# Refining a minibinder against an XRE-family helix-turn-helix protein

The target is a DNA-binding transcriptional regulator from Acidaminococcaceae with an XRE-family helix-turn-helix domain. The sequence used here may be just one domain of the protein.

Target sequence: MSETKSFQEKCRRLGAKIKYYRTIGGMNQTVLANKLGISYQYLSRIECGKQSPSFPLLVALAEELHVDMAELVSERDSRRF

The binding site is a largely helical surface with hydrophobic side chains, bordered by polar and charged ones. A 70-residue minibinder is modelled against it.

Starting binder: MSKKTKIALKYILIASEGSLSDQKVSLAAVFYLGTGETLKSFAKEAEALASEESEELNEKMIKELKEVEQ

In silico complex, binder last:
């Protein structure tokens, strides 16, 4: 368990963005998780920042959510202009 | 694609196939590319995330990134 506080915060921010884009896209967790081949519990942990996704999974998330990976990993809140 | 991005992506892909520690370093590298984070800050975080089995890969990545930064 060598995660830094900074890394944990970045994962929390990433998870919040995944949840945001999933929600505005009209998908519940079960639907998105099925498309990704993961459990909805695992997706829930990712969205809460309790689980870091692998890089291949992050690519798949960006594709399914129709969002640039750069937007998902940026420090800016997607709700700000 | 910049030399920084090509190098980082190489190691992201290698590390994504590795241990859980390697996979965390891989994601930290994605954050490095996607934010204004400095190489120094990223190197410190990658060192903290790395396990003994990840040290060699991590050191090689940072060395290559330092070479193109200068």
């Amino acid at each position: 368990m060598s995660e830094t506080k900074s890394f944990q915060e970045k994962c929390r921010r990433l998870g919040a963005k995944i949840k945001y884009y999933r929600t505005i896209g009209g998908m519940n967790q079960t639907v998105l998780a099925n498309k990704l081949g993961i459990s909805y519990q695992y997706l829930s942990r990712i969205e809460c920042g309790k689980q870091s996704p692998s890089f291949p999974l992050l690519v798949a998330l960006a594709e399914e959510l129709h969002v640039d990976m750069a937007e998902l990993v940026s420090e800016r809140d997607s709700r700000r202009f | 694609m910049s030399k920084k991005t090509k190098i980082a992506l190489k190691y992201i892909l290698i590390a994504s196939e590795g241990s859980l520690s390697d996979q965390k370093v891989s994601l930290a590298a994605v954050f490095y590319l996607g934010t204004g984070e400095t190489l120094k800050s990223f190197a410190k975080e990658a060192e903290a995330l790395a396990s003994e089995e990840s040290e060699e890969l991590n050191e090689k990545m940072i060395k290559e990134l330092k070479e193109v930064e200068q």

All structures and binding effects described here are predicted by computation, not measured.

Binder helix 1 rests on target Phe55, while helix 2 spans target Phe7, Leu14, Phe55 and Val73. Helix 3 meets the target's N-terminal stretch, from Glu3 to Lys10. Each trial mutates the current lead, the best binder so far, and is compared with it. Mutated residues always belong to the binder.

## Trial 1: Gly34 to Tyr

Gly34, in helix 2, grazes target Val73 and Ser74. With tyrosine there, predicted affinity is essentially unchanged, and the mutation is not kept. The ring reaches target Met69, Ala70 and Val73, but binder Phe31 loses contact with target Cys11. The gain and loss may cancel.

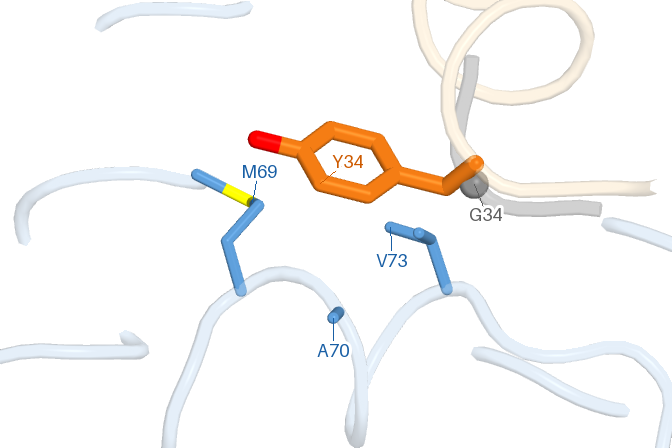
Gly34 to Tyr beside target Met69, Ala70 and Val73, with the old side chain in gray, the new one in orange and target residues in blue. Only one of the repeated predictions is pictured each time, with dashes for its possible hydrogen bonds; the description keeps to bonds found in a majority of the models.

## Trial 2: Val30 to Ile and Ala48 to Leu

Val30 in helix 2 sits against target Phe55 and Val73, while Ala48 in helix 3 skims target Ser2 and Thr4. When both are enlarged, predicted affinity falls sharply. Ile30 adds target Leu58 to its contacts, and Leu48 finds no stable partner. The contacts do not explain so large a loss.

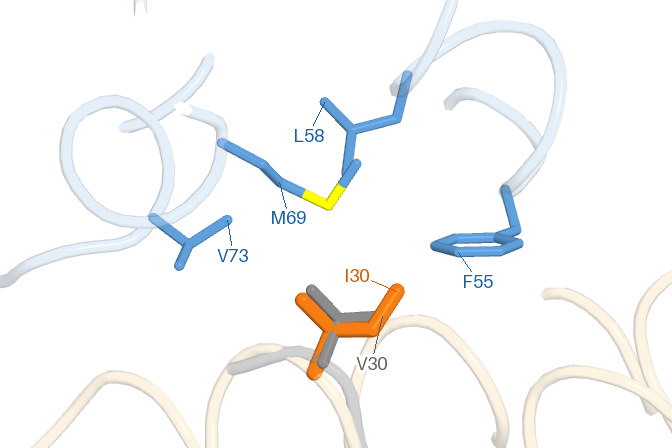
Val30 to Ile with target Phe55, Leu58, Met69 and Val73.

## Trial 3: Val30 to Thr and Thr35 to Met

Threonine brings a hydroxyl to where Val30 meets target Phe55 and Val73. Methionine replaces Thr35, a loop residue lying against target Glu75. The pair underperforms badly in silico, and the binder cannot be placed reliably. Burying a polar group may be costly, although either mutation could be responsible.

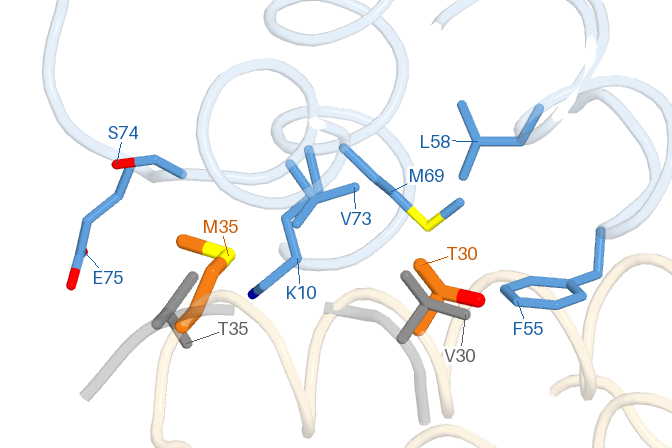
Val30 to Thr and Thr35 to Met near target Phe55, Val73 and Glu75.

## Trial 4: Leu27 to Phe

Leu27, in helix 2, touches target Phe7 and Ser52. Predicted affinity is far lower with phenylalanine, and no dependable binding arrangement emerges. Both side chains are hydrophobic, so the likely problem is shape: a broad, rigid ring may not fit where leucine does.

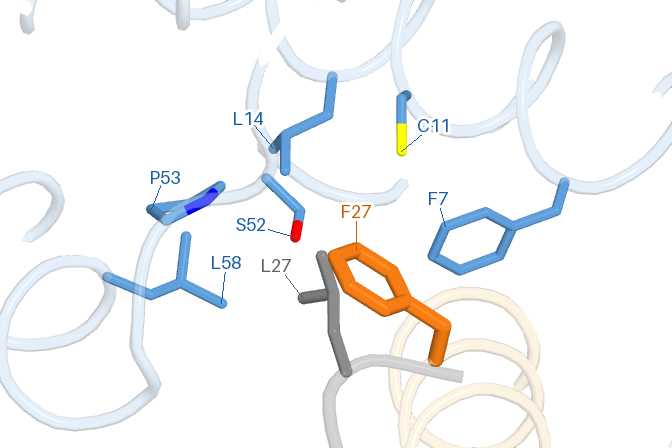
Leu27 to Phe among target Phe7, Leu14, Ser52 and Pro53.

## Trial 5: Phe31 to Met and Glu37 to Trp

Phe31 in helix 2 nestles among target Phe7, Lys10, Cys11, Leu14 and Val73. Glu37, in a loop, forms a salt bridge with target Lys10. Replacing both makes predicted affinity decrease steeply and leaves the binder's position uncertain. Losing the ring, losing the charge pair or adding tryptophan's bulk could each contribute.

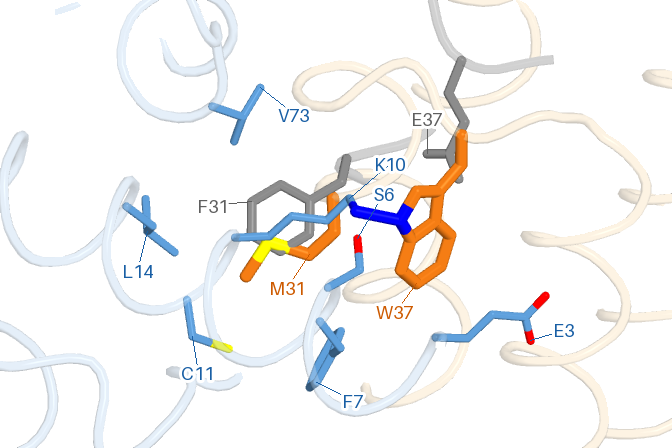
Phe31 to Met and Glu37 to Trp with target Phe7, Lys10, Leu14 and Val73.

## Trial 6: Phe31 to Ile

Here only Phe31 changes, putting a branched aliphatic group in place of the ring near target Phe7, Leu14 and Val73. The variant underperforms by a wide margin in silico, with no trustworthy model of its contacts. Hydrophobicity alone seems insufficient, perhaps because isoleucine lacks the ring's reach and flat face.

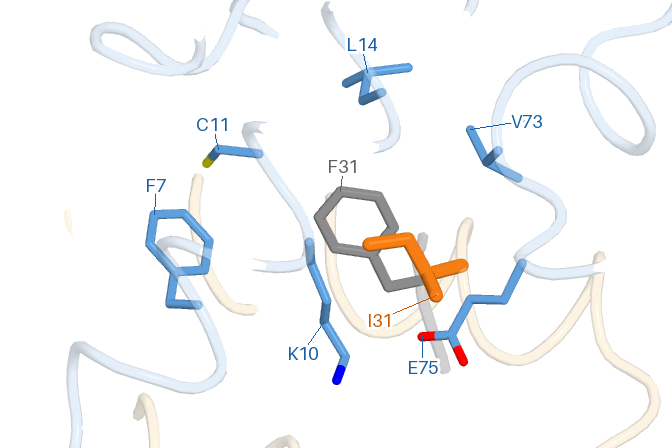
Phe31 to Ile among target Phe7, Lys10, Cys11, Leu14 and Val73.

## Trial 7: Lys24 to Arg and Ala28 to Gly

Both helix 2 residues lean on target Phe7, and Lys24 also forms a salt bridge with target Glu3. Predicted affinity falls a long way, and the binding geometry is unresolved. Arginine keeps the charge but changes its shape, while glycine removes a contacting methyl group and tends to loosen helices. Either effect might matter.

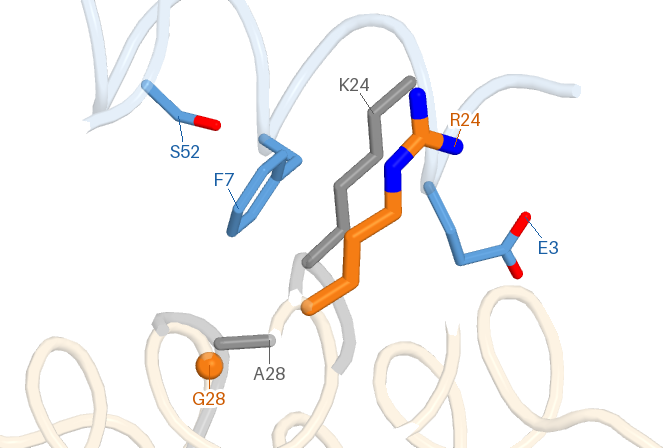
Lys24 to Arg and Ala28 to Gly beside target Glu3, Phe7 and Ser52.

## Trial 8: Gln23 to Ala and Leu27 to Glu

In helix 2, Gln23 only brushes target Ser54, whereas Leu27 rests on target Phe7 and Ser52. The double mutant has much lower predicted affinity and no clear docking position. A carboxylate in leucine's hydrophobic place is a plausible cause, since burying a charge strips away its water, but it is not tested alone.

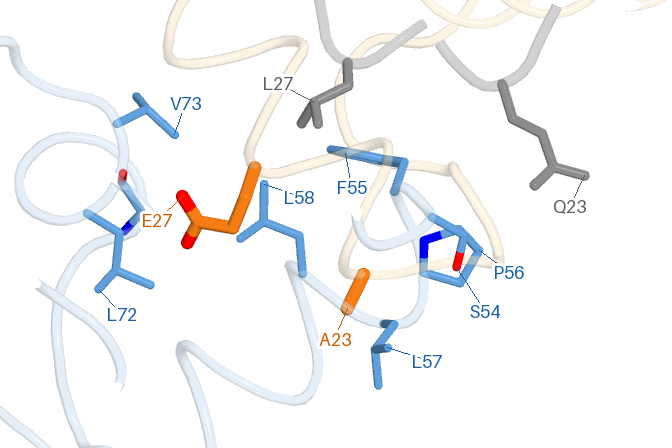
Gln23 to Ala and Leu27 to Glu, overlaid on the earlier design's pose, with target Ser54, Phe55, Pro56 and Leu58.

## Trial 9: Asn58 to Val

Asn58 lies in helix 4 and has no lasting contact with the target. With valine, predicted affinity rises, and this variant becomes the current lead. Val58 makes no lasting contact either, so the benefit appears indirect. A nonpolar side chain may help the binder's own helices fit together.

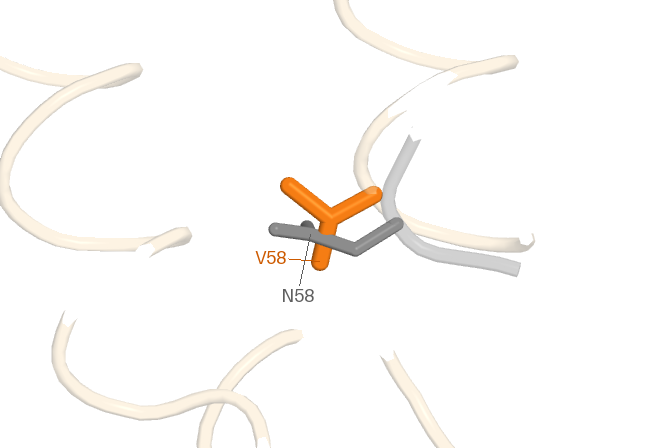
Asn58 to Val, with no target residue close enough to show.

## Trial 10: Lys24 to Arg and Val30 to Ala

Lys24 pairs with target Glu3 and touches target Phe7, while Val30 contacts target Phe55 and Val73. The modelled interface deteriorates, so neither mutation is kept. Arg24 still touches both partners and hydrogen-bonds to target Ser2, but the salt bridge is gone. Ala30 no longer reaches target Val73. These losses probably outweigh the new bond.

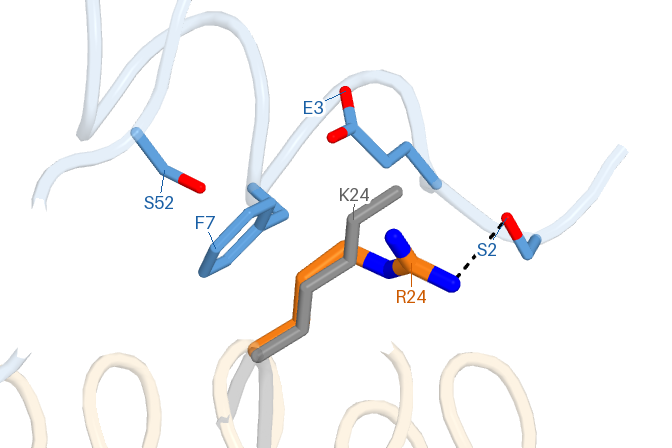
Lys24 to Arg with target Ser2, Glu3, Phe7 and Ser52.

## Trial 11: Gln23 to Ala and Phe31 to Leu

Alanine trims Gln23, at the fringe near target Ser54, and leucine replaces the Phe31 ring beside target Phe7 and Leu14. Predicted affinity decreases greatly, and the complex cannot be modelled with confidence. Given the result with isoleucine, the missing ring is the likelier cause, though Ala23 may contribute.

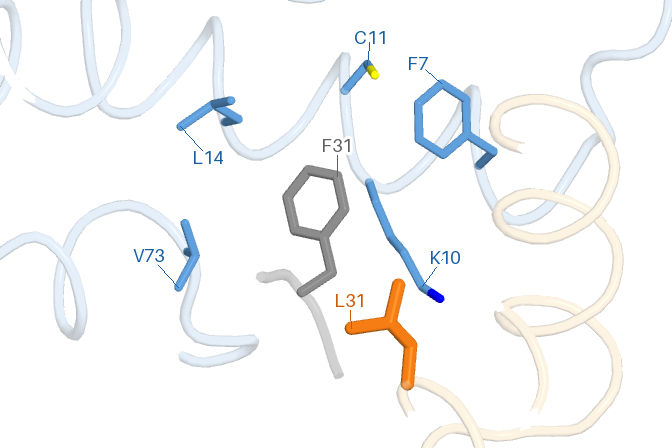
Phe31 to Leu, overlaid on the earlier design's pose, with target Phe7, Lys10, Cys11, Leu14 and Val73.

## Trial 12: Ala15 to Phe and Ala29 to Thr

Neither Ala15 in helix 1 nor Ala29 in helix 2 consistently touches the target. The variant outperforms the current lead in silico, and both mutations are carried forward with Val58. The new side chains also stay out of the interface. They may brace the helices that face the target, but their separate effects are unknown.

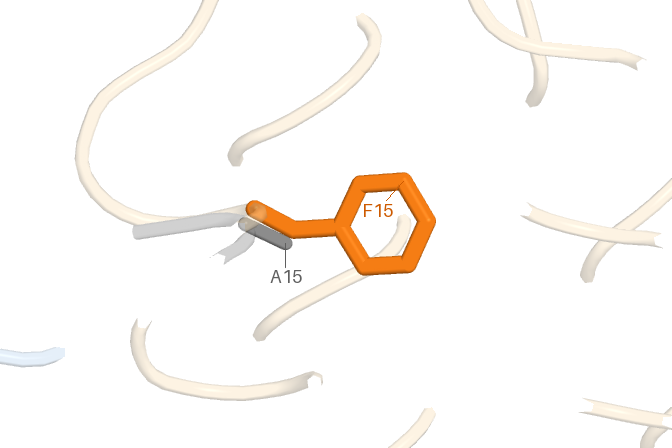
Ala15 to Phe, with no target residue near enough to draw.

## Trial 13: Glu45 to Lys

Glu45, in helix 3, hydrogen-bonds to target Thr4, Ser6 and the backbone of Phe7. It also lies against that phenylalanine and forms a salt bridge with target Lys10. When its charge is reversed, the modelled interface deteriorates severely.

Lys45 touches target Glu3 and Phe7 but loses the hydrogen bonds and puts a positive charge near target Lys10. Binder Lys44 gains contact with target Glu3, while the salt bridges from binder Lys24 and Glu37 disappear. The glutamate appears to organize this whole polar region.

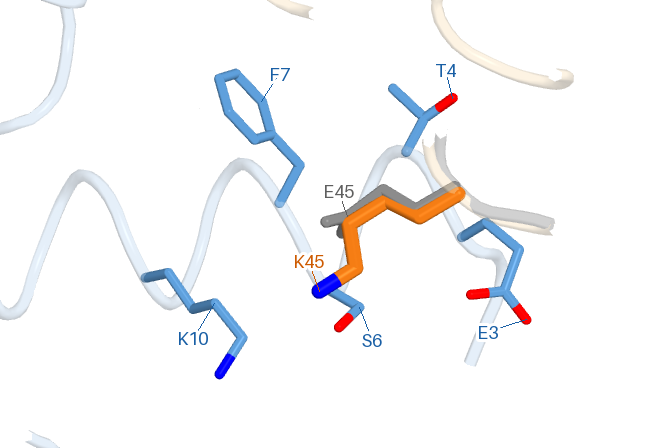
Glu45 to Lys with target Glu3, Thr4, Ser6, Phe7 and Lys10.

## Trial 14: Phe31 to Leu and Glu52 to Thr

Phe31 occupies the space among target Phe7, Leu14 and Val73, while Glu52 in helix 4 just reaches target Met1. With both replaced, predicted affinity is much lower, and the binder has no well-defined placement. Leu31 has now fared poorly with different companion mutations, which points toward a need for the ring.

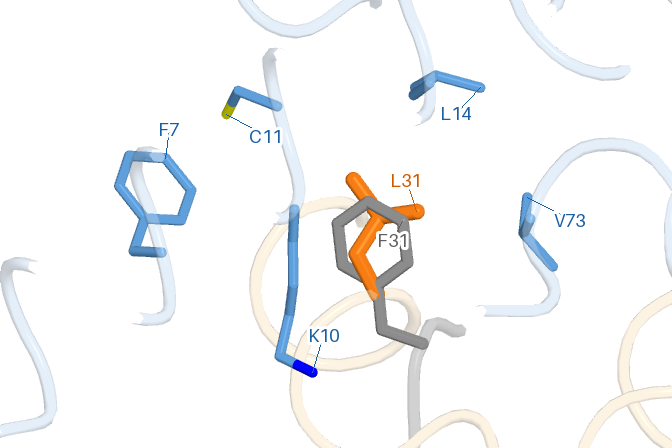
Phe31 to Leu among target Phe7, Lys10, Cys11, Leu14 and Val73.

## Trial 15: Leu27 to Met

In the current lead, Leu27 contacts target Phe7, Ser52 and Pro53. Methionine leaves predicted affinity about level, so leucine stays. Met27 keeps those contacts and extends to target Leu58. A flexible, nonpolar chain can presumably adapt to a space that suits phenylalanine poorly.

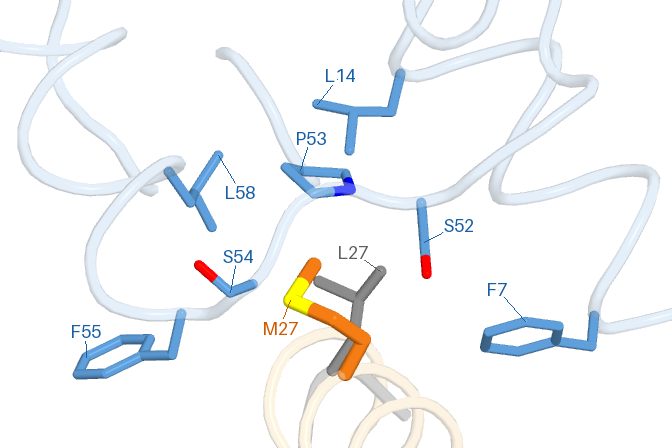
Leu27 to Met with target Phe7, Ser52, Pro53 and Leu58.

## Trial 16: Ser16 to Pro and Ala48 to Val

Ser16 in helix 1 makes glancing contact with target Phe55 and Pro56, as Ala48 does with target Met1, Ser2 and Thr4. Predicted affinity falls heavily.

Val48 settles against target Thr4, and binder Gln23 and Leu27 gain contacts with target Ser54 and Leu14, respectively. However, Pro16 has no stable partner, and binder Leu13 loses target Phe55. Proline lacks the backbone NH used in helical hydrogen bonds and may distort helix 1, though Val48 could share the blame.

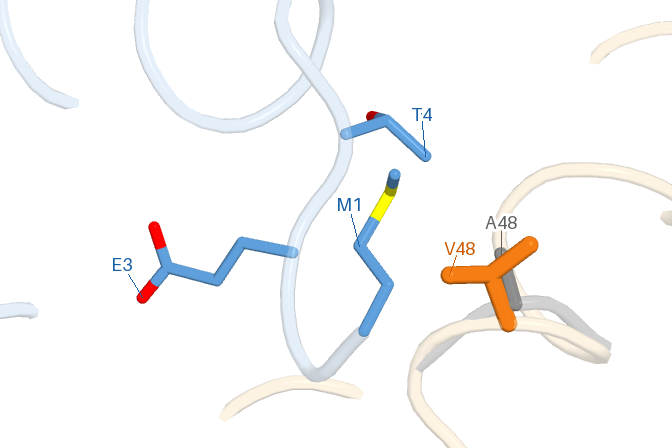
Ala48 to Val beside target Met1, Glu3 and Thr4.

## Trial 17: Val30 to Ile and Leu49 to Ile

Val30 meets target Phe55 and Val73, and Leu49 in helix 3 meets target Glu3 and Phe7. The two isoleucines underperform greatly in silico. Ile30 again adds target Leu58, while Ile49 loses target Glu3. Crowding at position 30 would fit both this trial and trial 2, but Ile30 is never tested alone.

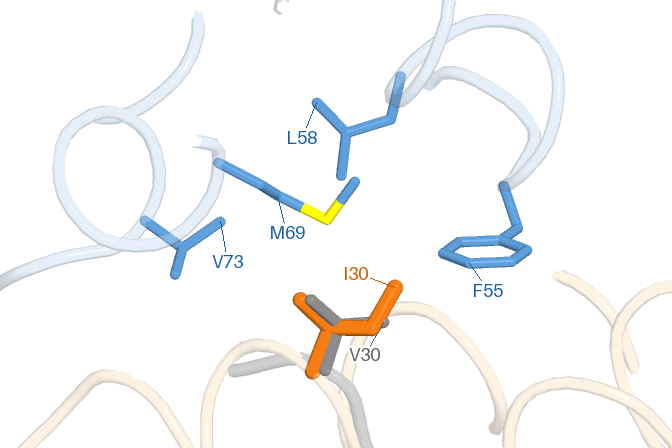
Val30 to Ile near target Phe55, Leu58, Met69 and Val73.

## Trial 18: Lys40 to Glu and Glu55 to Arg

These mutations reverse the charges of Lys40 in helix 3 and Glu55 in helix 4, neither of which holds on to the target. Predicted affinity hardly moves, and the current lead stands. The replacements form no persistent target contacts and preserve the net charge, which may explain the tolerance.

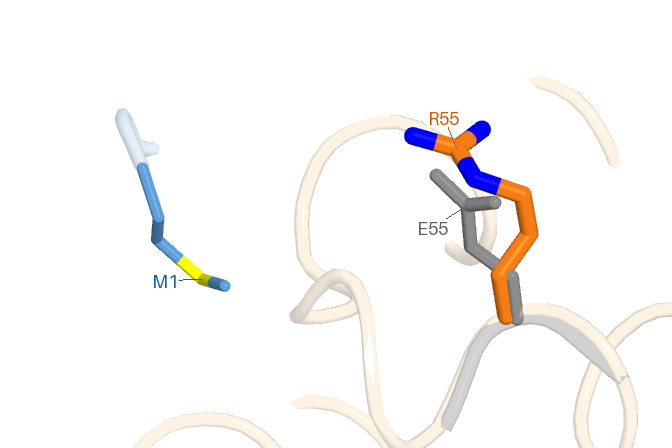
Glu55 to Arg with target Met1.

## The resulting design

The best design carries Ala15 to Phe, Ala29 to Thr and Asn58 to Val. Its predicted affinity is far higher than that of the starting binder, and its interface is modelled with confidence.

Final binder: MSKKTKIALKYILIFSEGSLSDQKVSLATVFYLGTGETLKSFAKEAEALASEESEELVEKMIKELKEVEQ

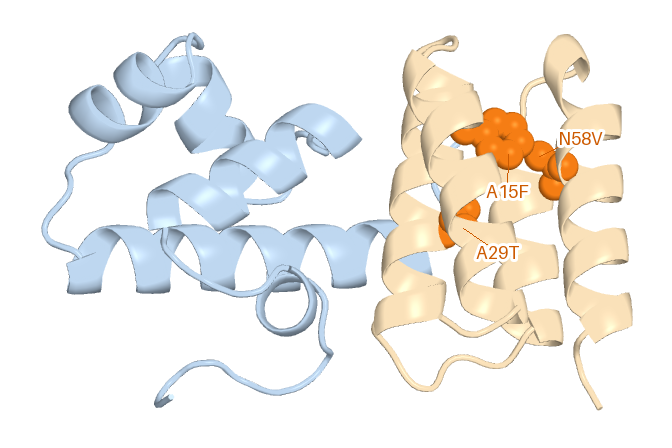
The whole final complex, with the target in pale blue, the binder in pale orange and side chains that differ from the start as orange spheres.

## What this target wants from a binder

The predictions favor a closely fitted hydrophobic face on binder helix 2. That means phenylalanine at 31 among target Phe7, Leu14 and Val73, and leucine or methionine at 27. Valine at 30 and alanine at 28 also seem preferred, though that evidence comes from paired mutations. Binder Ile12 and Leu13 cover target Phe55, and binder Leu49 rests on target Phe7.

At the polar edge, the models favor glutamate at binder position 45, which hydrogen-bonds to the target's N-terminal stretch and pairs with target Lys10. They also retain the salt bridges from binder Glu37 to target Lys10 and from binder Lys24 to target Glu3.

The predictions argue against aliphatic replacements at 31, phenylalanine at 27 and a positive charge at 45. Less directly, they disfavor a charge at 27 and introducing glycine or proline into the contacting helices. Added contacts alone bring no predicted benefit here. The gains come from keeping the interface residues and changing positions away from the target, possibly by steadying the binder's fold.